Biochemist: The target is a YCII-related domain-containing protein from Actinomycetes: MRFNGRMTSPAAPGRPVFAVLYTYSDDVTTRDEVRLRHRAYLAELLERGLLLASGPWAGAEGKDDGALLVVTADDIDTAAALLDEDPFRQVGVVAGREIREWVQVMGPWAPSA

The starting antibody Fv, numbered sequentially along each chain, is: VH: QVQLVQSGAEVKKPGSSVKVSCKASGGSFGTRIISWVRQAPGQGLEWMGWIWAIDGDTNYAQKFQGRVIITADESSNTAYMELNSLKSEDTAVYYCAKLGFPDENDPSFGFSFGFHIWGQGTMVTVSS VL: DIVLTQTPLSLPVSLGDQASISCRSSQSFGKFFGLTLLHWYLQKPGQSPKLLIYKVSNRFSGVPDRFSGSGSGTDFTLKISRVEAEDLGVYFCSQADLQLVITFGAGTKLELK

Backbone model:
């Protein structure tokens, strides 16, 4: 499995994982202008082992404007603070953001213990 | 403790090309952006371009477009900058530098894109 | 490309003086001000540049608190509250635009009177 051209690593044992659902604003121009910085931020999180996966929703017309991110952090407040630094968040491209702790039962990121 | 180690000094004739290497040690380039910056003797810093090592995407300063080729070899943790059609004005120290997040333990550094790690520099002298 | 104009180009000081170096951007960051990638570097003779201040006002790890950065709009300032011998050298400001095109100021040489 590959996001941003790179294979992801398993999450550290015992560290919480969070599913994050972005809903984008209708300001597509700003989103396109900031996309390089957004992608670079997520790539750095991937390198640090804090991002396990990310990607936009697949849409038939591109009208399902949003994304799924899977992050790991010590708690939900830390996960939120991490994503507050996302360039998309900082310029108001993220109109809605849901963060929920996610317990992976099966798959390559499942904790060993 | 990623370190960037560059190839040695070079003396070139006008019209030729130079290829400078930049090897990461103590870690990998990973998802990092490697930039090339030069400095002519007694002059300031001049950005030449960068490469995003993970997928090979590049961006070049307009001044160097068409003369510079930046590449990376992920298997050897090495980036390269090739400058073609050399002129005496290209005499400079050429630096590679990592563009990214300077402190992994401080979330306030999250989106900085500062050059916190620099290679030692490679002197390229272009003379007839 | 965004042009950064540094003033002064040469700043003679005595040890213990306060020093102030200006960097002016040719373009305002406008609504993207929260993404301002305005940084300061010090280069000593024969050395690679070293990051001092990132994102306008944040000191890089290990940088003494006598260094401070500030700015708004197009005007940015680096201050040194009490110049020490190790602070002598050339100071550069830099910026990256939304496409991560990078430009540097011409430099300010901080030197003894």

Structural biologist: Every structure and outcome here comes from computational prediction, with nothing measured in a lab.

Biochemist: With H: and L: marking heavy and light chains, and target residues unprefixed, would H:Trp52Phe improve our starting design?

Structural biologist: Yes, a predicted improvement, so we keep it. In CDR-H2, phenylalanine retains tryptophan's packing against Leu36, Arg39 and Ala40 and adds Ala43. The smaller ring may fit this helical surface more closely. Elsewhere, H:Ile54 gains Phe3, while L:Leu35 loses Val34 and Val91.

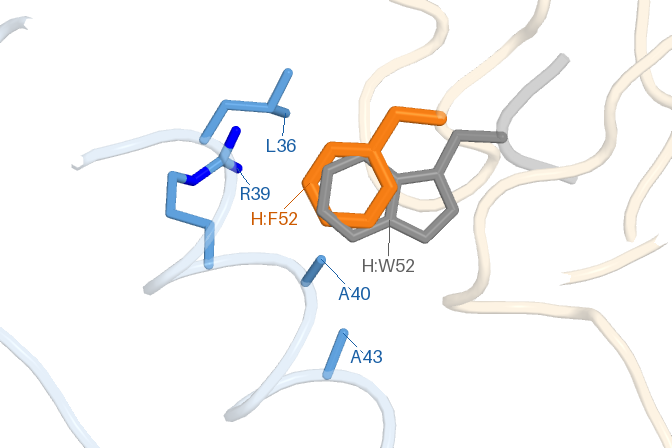
H:Trp52Phe beside Leu36, Arg39, Ala40 and Ala43, with the old side chain gray, the new one orange and target residues blue. Throughout, dashed lines are the polar contacts of just the one model drawn; the text counts only contacts that most of the models share.

Biochemist: Is complex formation favoured or disfavoured by H:Thr31Met + H:Ser108Ile + L:Leu37Gln?

Structural biologist: Strongly disfavoured in the prediction. Beforehand, H:Thr31 in CDR-H1 hydrogen-bonds to Ala43's backbone and rests against Leu46, H:Ser108 grazes Glu85, and L:Leu37 lies against Arg37. Methionine lacks threonine's hydroxyl, which could matter, but the variant cannot be placed reliably and no single change can be blamed.

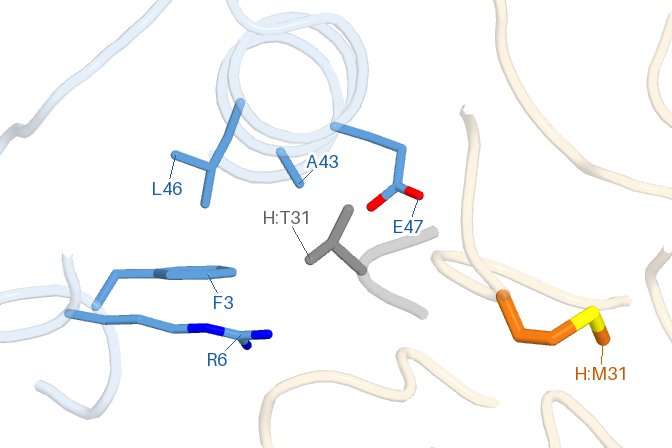
H:Thr31Met laid onto the earlier pose, near Ala43, Leu46 and Glu47.

Biochemist: Which way does binding move with H:Arg32Gln + L:Gly34Lys?

Structural biologist: Upward, by prediction, and both carry forward. H:Arg32 forms a salt bridge with Glu44 but sits near the like-charged Arg48. Glutamine hydrogen-bonds to Glu44 and Ala40's backbone, plausibly keeping the polar pairing without the repulsion. L:34 only brushes Gln90 either way, though L:Leu35 regains Val91, and the two changes share the credit.

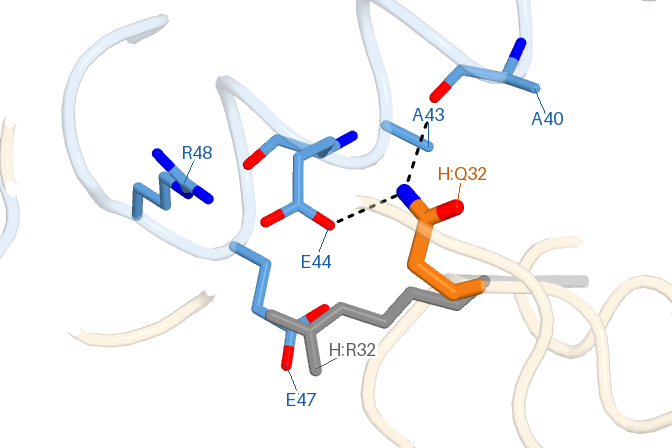
H:Arg32Gln with Ala40, Glu44, Glu47 and Arg48.

Biochemist: Would H:Phe52Asp + H:Asp106Ile + L:Phe32Asn improve on the best design so far?

Structural biologist: No, a large predicted setback, with no trustworthy placement. It removes the H:Phe52 ring from the Leu36 patch and the L:Phe32 ring from Thr30, Val34 and Val91, whereas H:Asp106 only skims Arg48. Small polar side chains probably cover those largely nonpolar surfaces poorly.

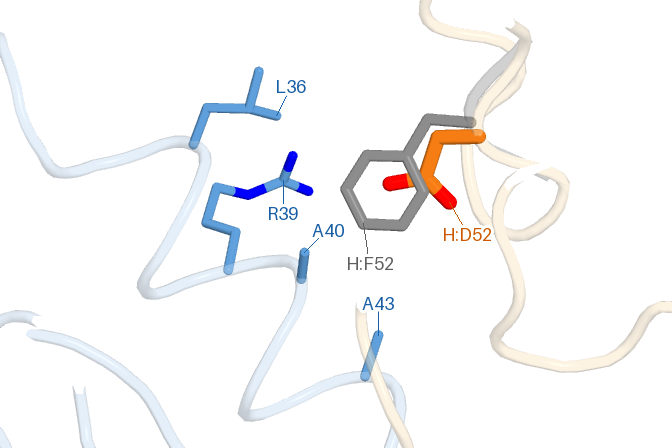
H:Phe52Asp laid onto the earlier pose, beside Leu36, Arg39, Ala40 and Ala43.

Biochemist: Does H:Ile54Val + L:Leu35Val + L:Leu37Trp favour the complex?

Structural biologist: It is predicted to disfavour it heavily, and the pose is uncertain. H:Ile54 is marginal to begin with, but L:Leu35 in CDR-L1 nestles against Val34, Pro87 and Val91, its backbone bonded to Arg37. Valine may fall short there, or tryptophan may crowd Arg37 where L:Leu37 fits.

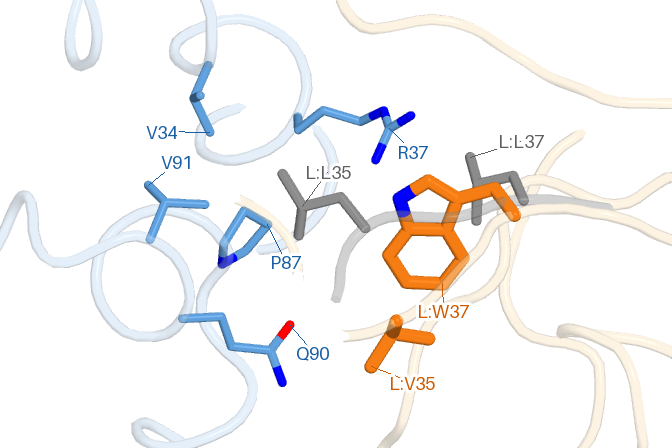
L:Leu35Val and L:Leu37Trp laid onto the earlier pose, near Val34, Arg37, Pro87 and Val91.

Biochemist: In which direction does H:Ser108Asn + L:Asp97Tyr take binding?

Structural biologist: Sharply downward, as modelled. L:97 in CDR-L3 keeps its backbone hydrogen bond to Arg37, H:Asn108 just reaches Glu85, and L:Leu98 gains Glu33, while H:Gln32 loses its bond to Glu44. Removing a negative charge near Arg37 might hurt, but these contacts hardly explain so large a drop.

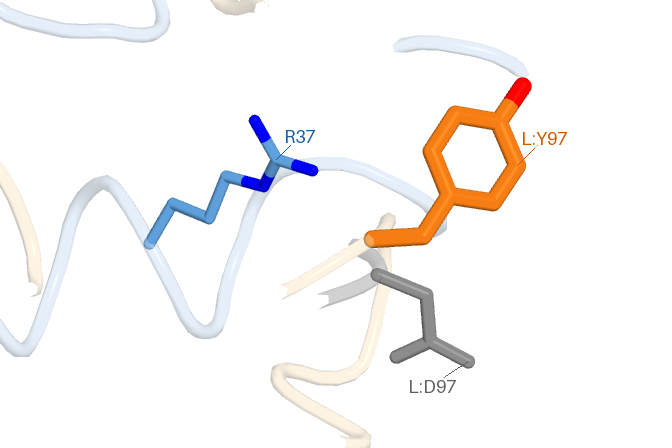
L:Asp97Tyr beside Arg37.

Biochemist: Would switching to H:Asp55Glu + H:Phe115Leu + L:Ile102Thr help?

Structural biologist: Yes, a computed improvement, and all three stay. H:55 in CDR-H2 forms a salt bridge with Arg39 before and after; the other two have no lasting target contact. Glutamate's extra reach may suit that pairing, but the contacts don't reveal the source of the gain.

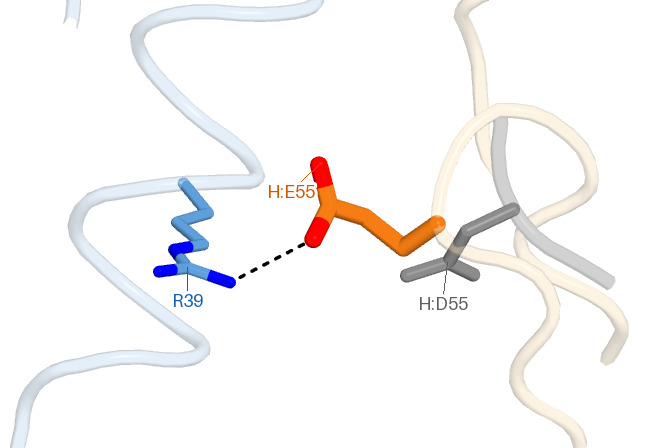
H:Asp55Glu beside Arg39.

Biochemist: Is the complex favoured by L:Lys31Leu + L:Phe32Trp + L:Leu35Phe?

Structural biologist: Disfavoured, the prediction says. L:31 loses its hydrogen bond to Thr30, and L:32 loses its hold on Thr30, Val34 and Val91. L:Phe35 keeps the backbone bond to Arg37 and trades Val34 for packing on Arg37 and Gln90, while H:Phe101 gains Leu45. The bulkier rings may keep this end of CDR-L1 from settling.

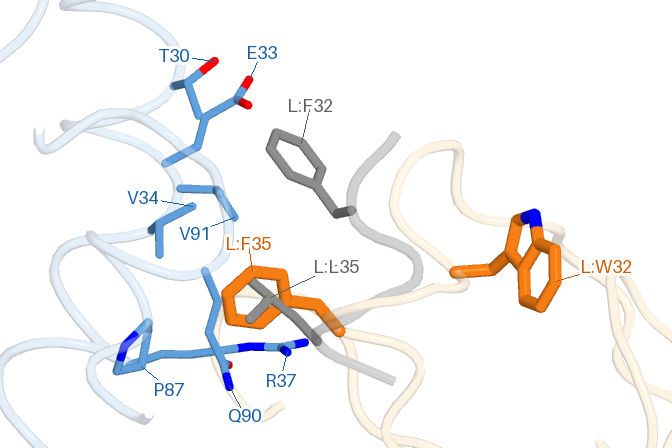
L:Leu35Phe and L:Phe32Trp near Thr30, Val34, Arg37, Gln90 and Val91.

Biochemist: Where does binding go with H:Phe52Gln + H:Phe111Ile + L:Lys34Leu?

Structural biologist: Far downward in the prediction. H:Gln52 gives up the whole patch from Leu36 to Ala43. H:Ile111 in CDR-H3 still meets Tyr41, and L:Leu34 now leans on Gln90, so the lost H:52 packing is the likeliest cause, though it isn't isolated.

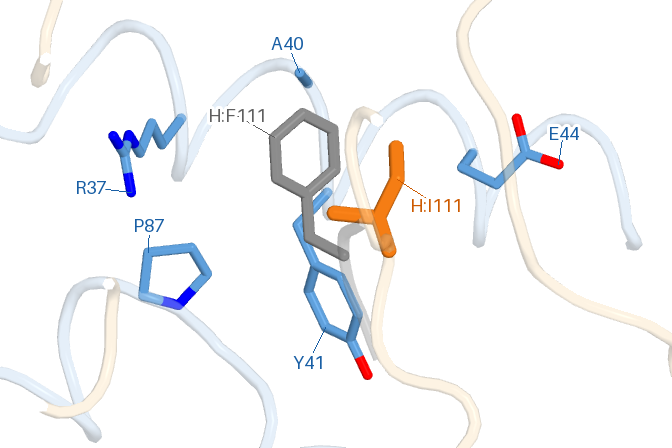
H:Phe111Ile with Arg37, Ala40, Tyr41, Glu44 and Pro87.

Biochemist: Would H:Phe109Pro + H:Gly110Ser beat the best design so far?

Structural biologist: No, it is predicted to be a lateral move, and we leave it. Both CDR-H3 positions merely brush Glu85 before and after, which may explain their tolerance.

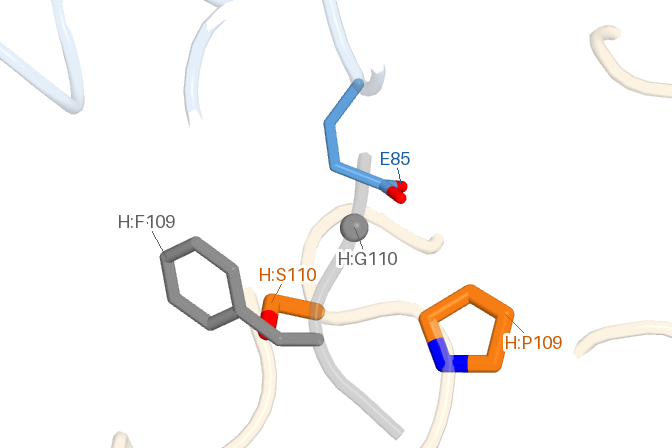
H:Phe109Pro and H:Gly110Ser near Glu85, with the old binder laid onto the new pose.

Biochemist: Is complex formation helped or hindered by H:Ser28Gln + H:Phe52Leu + H:Phe109His?

Structural biologist: Hindered, as computed. H:Gln28 packs against Glu47, which serine only grazes, and H:109 loses its faint touch on Glu85. H:Leu52 retains just a glancing contact with Leu36. This suggests that hydrophobicity alone is insufficient at H:52, and a flat ring spans the patch better.

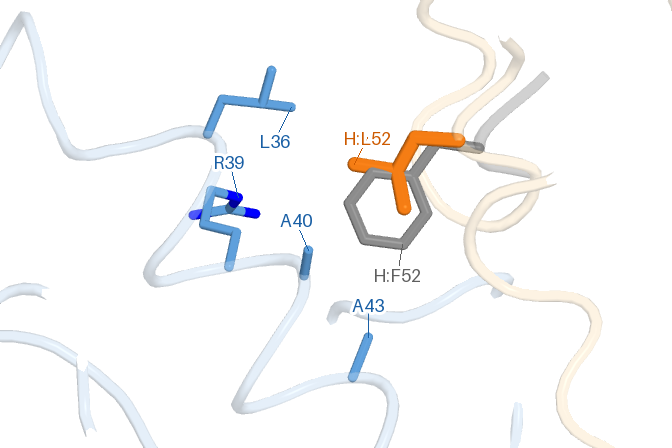
H:Phe52Leu beside Leu36, Arg39, Ala40 and Ala43.

Biochemist: Which way does H:Phe29Val + H:Gly56Arg + H:Gly110Gln shift binding?

Structural biologist: Upward in the model, so this becomes the best design so far. H:29 and H:56 have no steady contact before or after, and H:110 still only skims Glu85. However, H:Lys98 gains a salt bridge with Glu44, and L:Leu35 packs against Arg37. The benefit may be indirect, through how the loops sit.

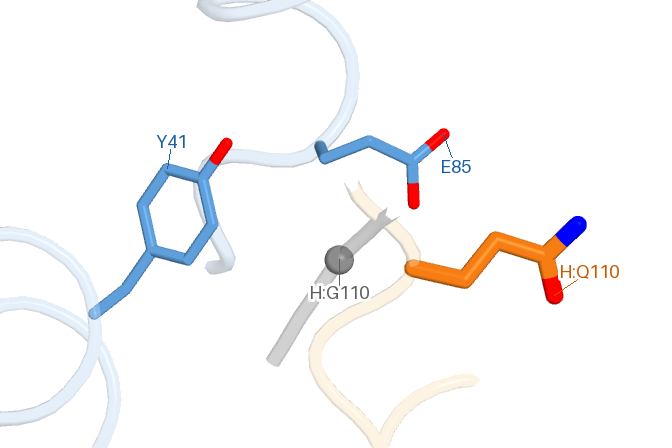
H:Gly110Gln near Tyr41 and Glu85.

Biochemist: Would adopting H:Ser108Gly be an improvement?

Structural biologist: No, the predicted result is about level, so serine stays. This CDR-H3 position goes from no stable contact to brushing Glu85, and H:Gln32 loses its bond to Ala40's backbone without evident cost.

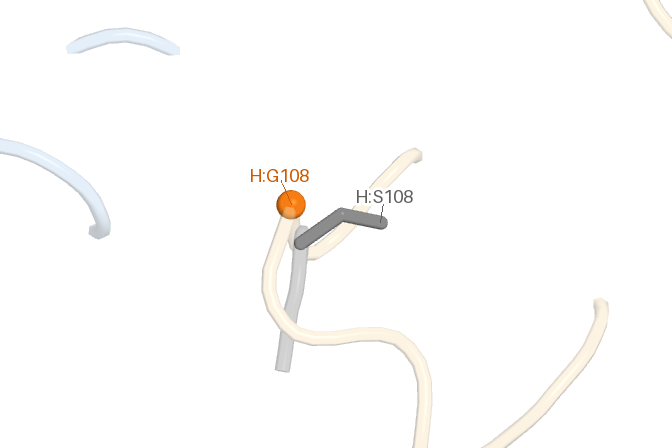
H:Ser108Gly, with no target residue close enough to be drawn.

Biochemist: Does H:Thr31Ser + H:Phe109Leu favour or disfavour the complex?

Structural biologist: Neither, by prediction, and we keep neither change. Serine preserves the hydrogen bond H:Thr31 now makes to Glu47 and adds packing there. H:Phe109 by now rests on Leu50, Thr78 and Leu82, which leucine lets go. L:Lys31 loses Asp27 and Thr30, L:Phe32 loses Val34, and L:Leu37 gains Arg37. Those lost contacts may be dispensable, or offset by the gains.

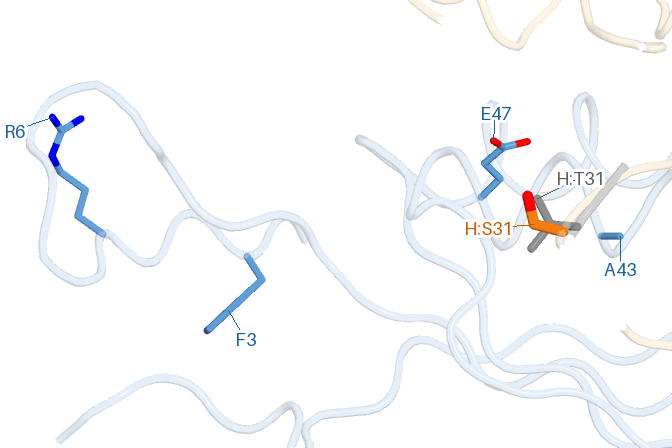
H:Thr31Ser with Phe3, Arg6, Ala43 and Glu47.

Biochemist: Which design comes out best overall?

Structural biologist: The one from round twelve, predicted to be far better than the start, with a confidently modelled interface. It carries H:Phe29Val + H:Arg32Gln + H:Trp52Phe + H:Asp55Glu + H:Gly56Arg + H:Gly110Gln + H:Phe115Leu + L:Gly34Lys + L:Ile102Thr.

Its sequence is: VH: QVQLVQSGAEVKKPGSSVKVSCKASGGSVGTQIISWVRQAPGQGLEWMGWIFAIERDTNYAQKFQGRVIITADESSNTAYMELNSLKSEDTAVYYCAKLGFPDENDPSFQFSFGLHIWGQGTMVTVSS VL: DIVLTQTPLSLPVSLGDQASISCRSSQSFGKFFKLTLLHWYLQKPGQSPKLLIYKVSNRFSGVPDRFSGSGSGTDFTLKISRVEAEDLGVYFCSQADLQLVTTFGAGTKLELK

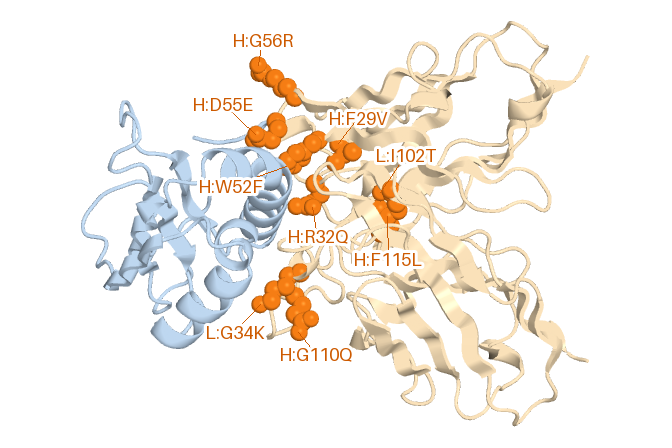
The whole final complex, with the target pale blue, the binder pale orange and side chains that differ from the start as orange spheres.

Biochemist: What does this target want from a binder?

Structural biologist: The predictions favour nonpolar cover for its helices, bordered by matching polar groups. The clearest preference is phenylalanine at H:52, over Leu36, Arg39, Ala40 and Ala43. H:Phe101 and H:Phe111 cover Tyr41 and Glu44, H:Phe113 meets Arg37 and Pro87, and L:Phe32 and L:Leu35 flank Val34.

Around these, the favoured design offers a hydroxyl at H:31 for Glu47, neutral H:Gln32 and positive H:Lys98 for Glu44, an acid at H:55 for Arg39, and L:Lys55 for Glu85. Backbone groups of L:Leu35, L:Ala96 and L:Asp97 hold Arg37. H:108 to H:110 tolerate several substitutions.

The predictions argue against polar or aliphatic residues at H:52, resizing the CDR-L1 hydrophobes, replacing L:Asp97 with tyrosine, and placing positive charge at H:32 beside Arg48. Each warning comes from combined changes, so it remains an inference.